The target was a bacterial four helix bundle protein.

Target sequence: MRSHKDLVVWQKSIDMVSEIYRLTKSYPEDQKFGLVSQMQRASVSIPANIAEGYGRHATKEYSYFLRIALGSLAELDALITISRKLSYLPVEECSKLEAQLGTIGKMFYALHKRIH

Starting minibinder sequence: MTEREKRRAALESMRAVARRFDSPAARESVALINTLENALEVPDEDELPMVDVVLATVLKRLGDTRLGRALRRAARDGNPEVYRAVMAQ

Modelled complex:
Amino acid sequence: MRSHKDLVVWQKSIDMVSEIYRLTKSYPEDQKFGLVSQMQRASVSIPANIAEGYGRHATKEYSYFLRIALGSLAELDALITISRKLSYLPVEECSKLEAQLGTIGKMFYALHKRIH
Amino acid sequence: MTEREKRRAALESMRAVARRFDSPAARESVALINTLENALEVPDEDELPMVDVVLATVLKRLGDTRLGRALRRAARDGNPEVYRAVMAQ
Repeated sequence: MRSHKDLVVWQKSIDMVSEIYRLTKSYPEDQKFGLVSQMQRASVSIPANIAEGYGRHATKEYSYFLRIALGSLAELDALITISRKLSYLPVEECSKLEAQLGTIGKMFYALHKRIH
Repeated sequence: MTEREKRRAALESMRAVARRFDSPAARESVALINTLENALEVPDEDELPMVDVVLATVLKRLGDTRLGRALRRAARDGNPEVYRAVMAQ
């Protein structure tokens, strides 16, 4: 299958979405429209924008969508840090998520390099 | 003023303005601002830039909407230094 689904960065970002949804289920109810909403949206934005960029013909449009995905990656990292600070996520889970974000970030640099 | 106090001032100003709007985006903004204030109250290693990153992303996402413009003005009114730090993200 030749599509964005062949990209390892997309596959790993989808795994990240699953983890974020699983972990945020245990957050306090008062975070439903705060951290939970923001983390879930940021996590979904990453693979969505990879897919959107991959389907574009022009390098400029592809770069635009990758920038959006990178911004969502940075946002998610900050929200994970805040979640740890407020004790909503165990340190072990935060460390695993941070490693996943790091891997995805490195893959973005490799992908960005290929199209420039 | 401490860096923590500066950010509280900006957040308080933004929350007051956001509460004057009646939209889902405004309600989400208030909830997030409350959460960021709680994060600022927890003793921790200097993680103040995380607040700045989240605020920058929210303001960028709201863009040139009426709410987005109002929250930018409120952040600046609350503390110009914090506003500059947030916009530099």

All structures and binding effects described here were computed, not measured.

Predicted affinity after changing binder Arg61 to Pro turned out lower than in the starting design. From helix 3, Arg61 had formed a salt bridge with target Glu75 and leaned against target Arg41 despite their like charges. The mutant could not be placed reliably, probably because proline both removed the charge and disturbed the helix.

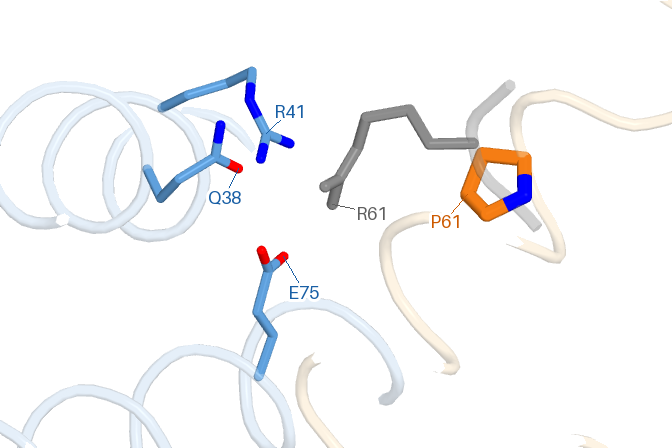
Arg61 to Pro is overlaid on the earlier pose near target Gln38, Arg41 and Glu75, with the old side chain gray, the new one orange and target residues blue. Dashes in these pictures mark polar contacts in a single prediction; some don't hold up in repeat predictions, and the text doesn't count them.

With Met50 to Tyr and Arg61 to Tyr, modelled binding trailed that of the starting design, still the current lead. Met50, also in helix 3, had rested on target Ala78 and Thr81. No dependable pose emerged, and either a bulky ring there or the loss of the Arg61 salt bridge could have been responsible.

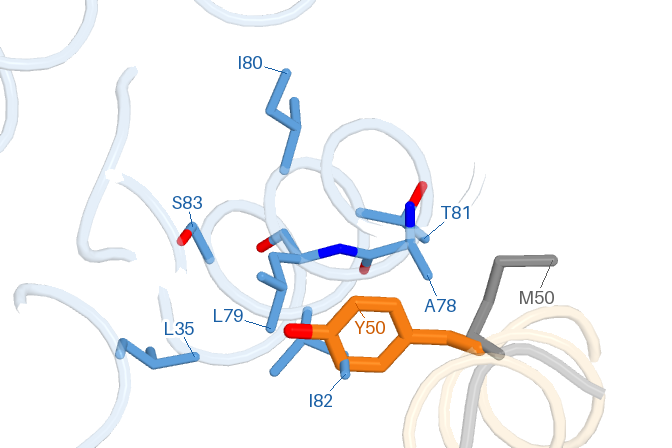
Met50 to Tyr is overlaid on the earlier pose near target Ala78, Thr81 and Ile82.

Glu28 to His, in helix 2, had a neutral effect on predicted binding. The glutamate had only grazed target Phe33, Ser37 and Gln38. Histidine settled against Phe33, and binder Met50 picked up target Ile82, but the added packing brought no apparent benefit, so Glu28 stayed.

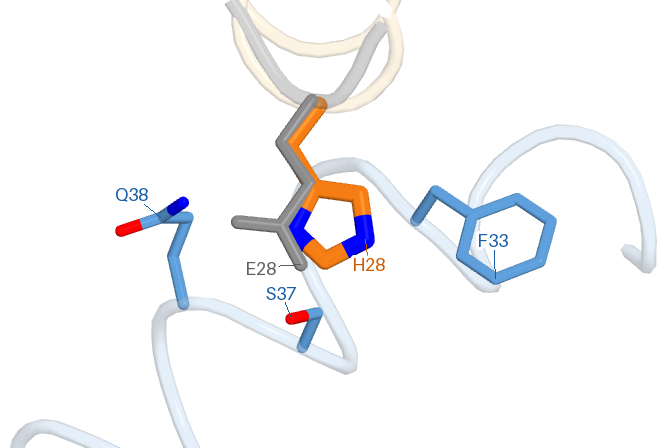
Glu28 to His is shown with target Phe33, Ser37 and Gln38.

The takeaway for Thr57 to Gly with Val58 to His was that computed binding improved greatly, making this mutant the current lead. In helix 3, Gly57 gave up most of the threonine's contact with target Glu75, while His58 hydrogen-bonded to target Gln38, where valine had had no steady partner. Binder Glu28 also came to rest on target Phe33. A longer, polar side chain plausibly suited the glutamine's amide, but neither change was tested alone.

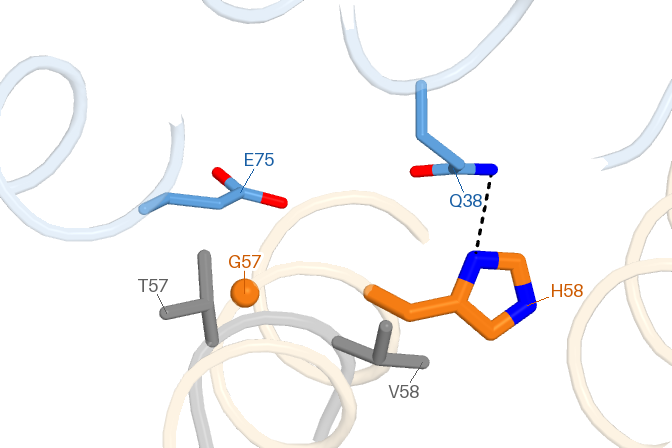
Thr57 to Gly and Val58 to His are shown with target Gln38 and Glu75.

Expected affinity following Leu32 to Ser turned out far lower than the current lead's. This helix 2 leucine had lain against target Gln38. Serine hydrogen-bonded to it instead, and binder Ala39 reached target Ile82, but binder His58 and Arg61 both lost their hydrogen bonds to Gln38. The leucine may have held the glutamine in position for those partners.

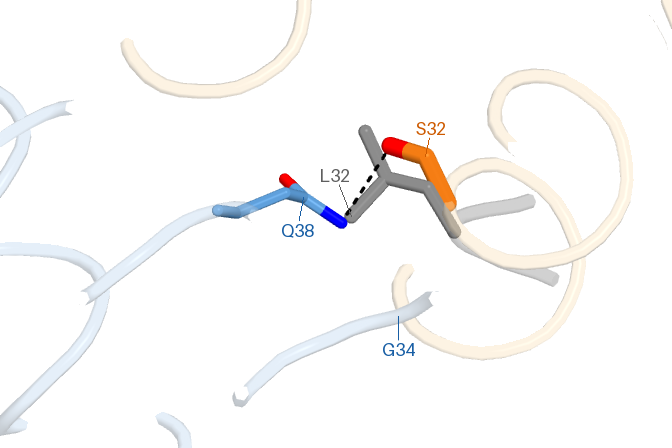
Leu32 to Ser is shown with target Gly34 and Gln38.

The mutant combining Met50 to Ile and Val53 to Tyr fell far behind the current lead in predicted binding. From helix 3, Met50 had spanned target Ala78, Thr81, Ile82 and Lys85, while Val53 met target Glu75 and Ala78. The new pose was too uncertain to read. Helices tend to approach closely over an alanine, so there may have been little room for a branched isoleucine or a large tyrosine.

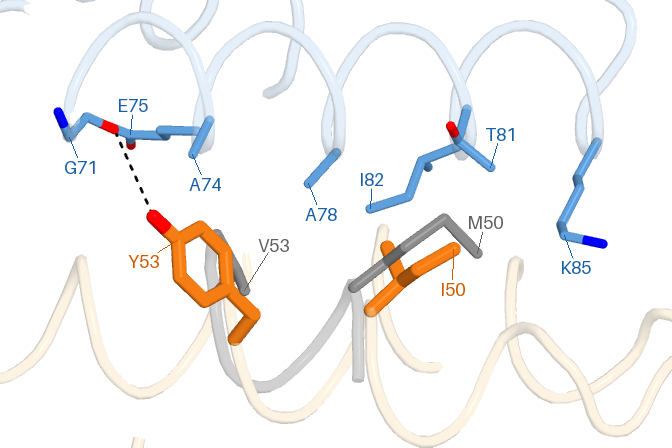
Met50 to Ile and Val53 to Tyr are shown with target Glu75, Ala78, Thr81, Ile82 and Lys85.

Ala31 to Leu with Ala39 to Val, both in helix 2, proved strongly unfavorable for modelled binding. Leu31 touched target Phe33 as alanine had, and Val39 pressed on target Ile82 and Leu86, which Ala39 had only brushed. These contacts did not explain the loss.

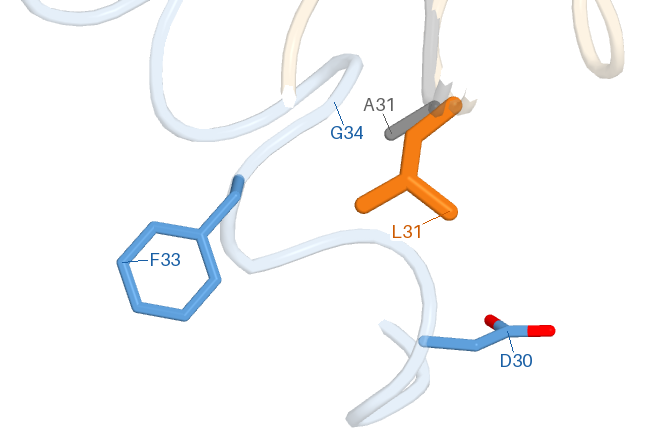
Ala31 to Leu is shown with target Asp30, Phe33 and Gly34.

For Leu36 to Lys with Val54 to Tyr, the upshot was that predicted binding deteriorated sharply. Leu36 in helix 2 had skimmed target Ile82, and Val54 in helix 3 had sat against target Leu79. The mutant found no convincing pose. A charge beside a nonpolar patch, an oversized ring, or both might have disrupted the fit.

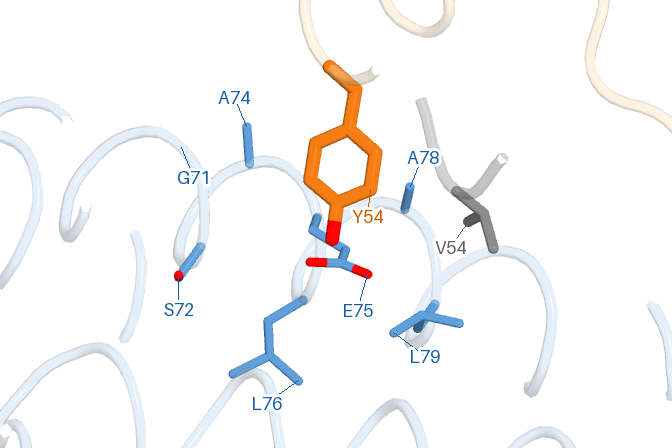
Val54 to Tyr is overlaid on the earlier pose near target Glu75, Ala78 and Leu79.

Computed affinity after Glu28 to Ala and Asp44 to Val came out much lower. Binder Glu28 had contacted target Phe33 and formed a salt bridge with target Arg41, while Asp44, in the loop between helices 2 and 3, had paired with target Lys85. The mutant's placement was unreliable. Removing two acidic partners for these basic residues was a likely cause, though their shares could not be separated.

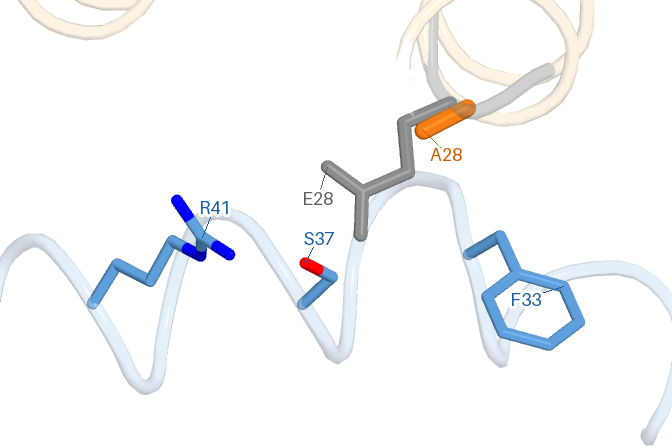
Glu28 to Ala is shown with target Phe33, Ser37 and Arg41.

Predicted binding by the Arg61 to Lys mutant trailed that of the current lead by a wide margin. Lysine stayed close to the positive target Arg41 but lost the hydrogen bond to target Gln38 and the salt bridge to target Glu75. A new contact between binder Val54 and target Ala78 did not compensate. The site seemed to need arginine's reach and its forked, hydrogen-bonding tip as well as its charge.

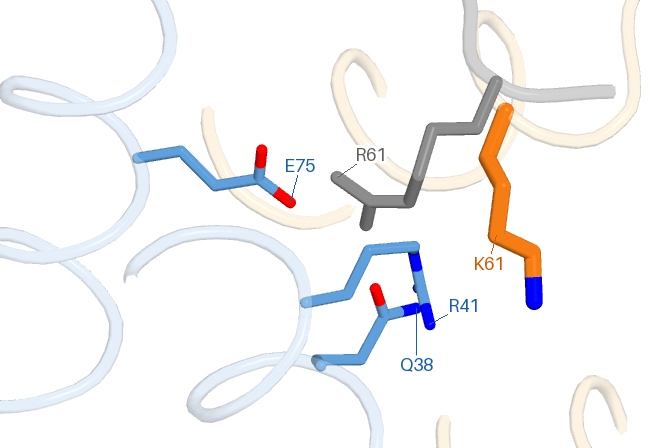
Arg61 to Lys is shown with target Gln38, Arg41 and Glu75.

The effect of Glu28 to Asp was unfavorable for expected binding. Aspartate kept the salt bridge with target Arg41 but no longer lay against target Phe33. In this background, glutamate's extra methylene apparently let one side chain serve both neighbors.

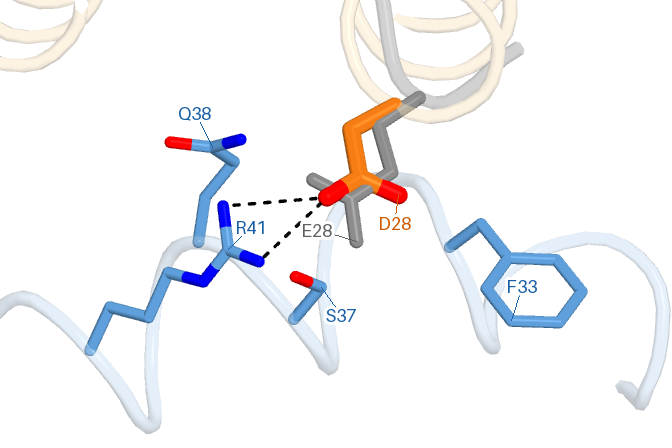
Glu28 to Asp is shown with target Phe33, Ser37, Gln38 and Arg41.

The takeaway for Asn38 to Arg was that modelled binding improved, and this mutant became the current lead. From helix 2, the asparagine had scarcely reached target Leu86. Arginine made a salt bridge with target Asp30 and a hydrogen bond to target Tyr88, presumably because its length brought those polar groups within range.

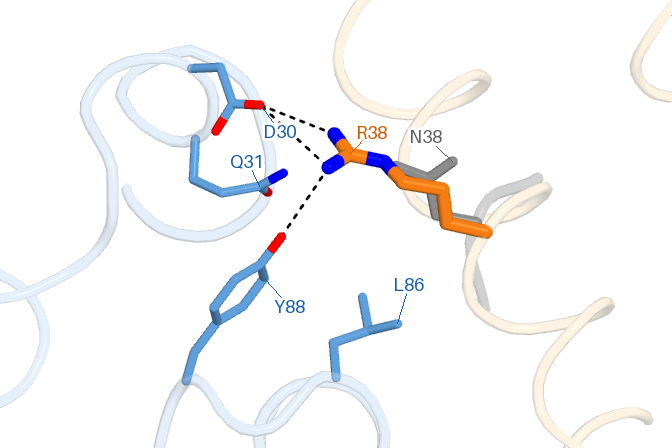
Asn38 to Arg is shown with target Asp30, Gln31, Leu86 and Tyr88.

Predicted affinity following Pro43 to Leu turned out far higher, and the change joined the current lead. The loop proline had made no lasting contact, whereas leucine nestled against target Ile82 and binder Val42 gained target Leu86. Binder Arg61 also lost its close like-charge approach to target Arg41. In exchange, binder Arg38 lost its bridge to target Asp30, and binder Glu47 its packing against target Lys85. Better nonpolar coverage or a less constrained loop may have outweighed those losses.

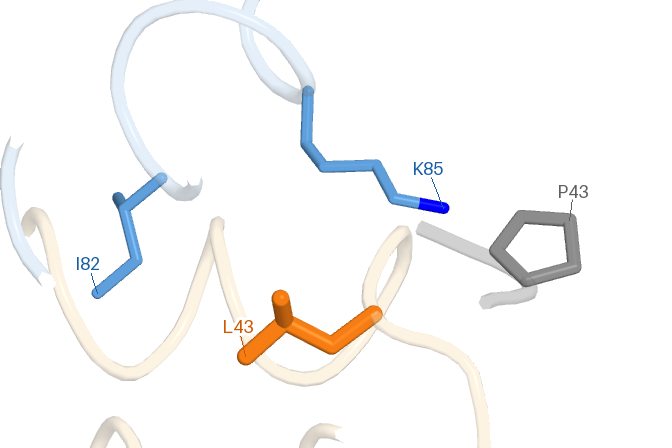
Pro43 to Leu is shown near target Ile82 and Lys85, with the old binder overlaid on the new pose.

With Glu41 to Lys and His58 to Arg, computed binding resembled that of the current lead, and neither change was kept. Position 41 in helix 2 had no stable target contact either way. Arg58 lost the hydrogen bond to target Gln38 and approached the like-charged target Arg41, while binder Leu43 slipped off target Ile82. The contacts did not explain this tolerance, which suggested that neither lost interaction alone accounted for the earlier gains.

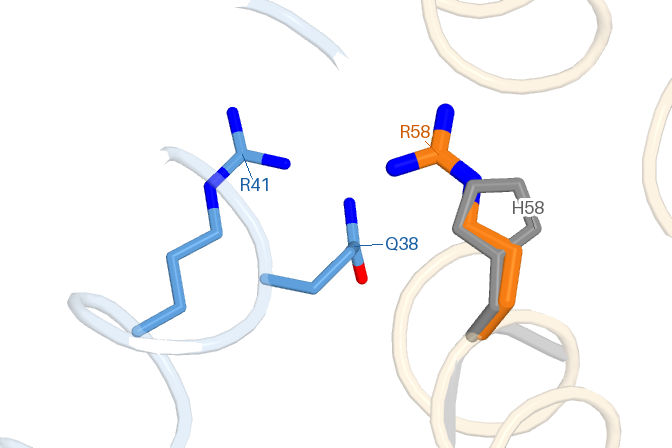
His58 to Arg is shown with target Gln38 and Arg41.

Ala75 to Met, in binder helix 4, was neutral for predicted binding and was not retained. Neither side chain engaged the target consistently, which probably explained the indifference.

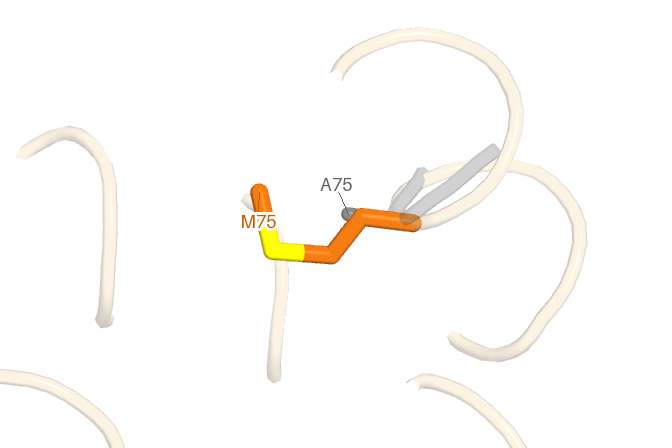
Ala75 to Met is shown, with no target residue near enough to draw.

For Arg38 to Ala, the upshot was that modelled binding held steady, so the current lead kept its arginine. Alanine gave up the hydrogen bond to target Tyr88 and only brushed target Leu86. Arginine's earlier advantage may have rested on the bridge to target Asp30, which had already disappeared when Leu43 arrived.

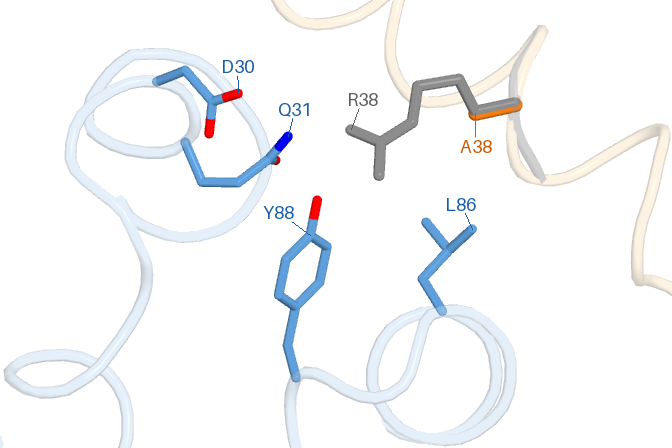
Arg38 to Ala is shown with target Asp30, Gln31, Leu86 and Tyr88.

The best design overall carried Asn38 to Arg, Pro43 to Leu, Thr57 to Gly and Val58 to His. Its predicted binding was far better than the starting design's, and its interface was modelled with confidence.

Final sequence: MTEREKRRAALESMRAVARRFDSPAARESVALINTLERALEVLDEDELPMVDVVLAGHLKRLGDTRLGRALRRAARDGNPEVYRAVMAQ

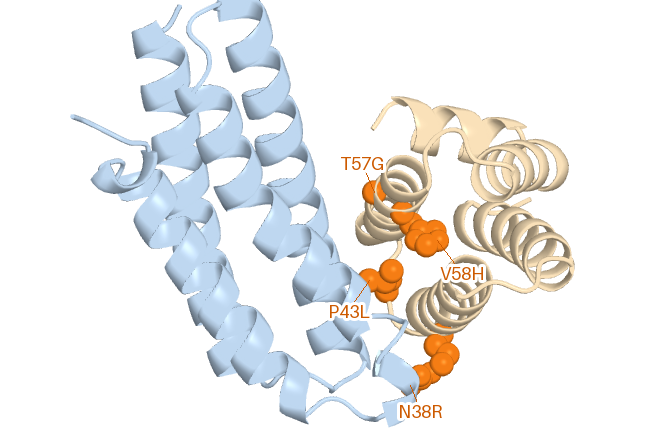
The whole final complex is shown with the target pale blue, the binder pale orange and side chains that differ from the start as orange spheres.

Against this target, the predictions favored a nonpolar face built from binder helices 2 and 3 and their connecting loop. Binder Ala39, Val42, Leu43, Met50, Val53 and Val54 covered the target helix from Glu75 to Leu86, with leucine much preferred to proline at 43. Around target Gln38, the models favored binder Leu32 for packing and Arg61 for linking that glutamine to target Glu75. Gly57 and His58 helped as a pair, although arginine was tolerated at 58.

The favored polar contacts included binder Glu28, long enough for both target Phe33 and Arg41, binder Thr35 bonded to target Gln31, and acidic binder Asp44 and Glu47 beside target Lys85. Binder positions 41 and 75 appeared permissive, as did 38 once Leu43 was present. The predictions disfavored replacing Arg61, shortening Leu32 or Glu28, and the paired changes that put larger side chains at the compact positions 31, 39, 53 and 54.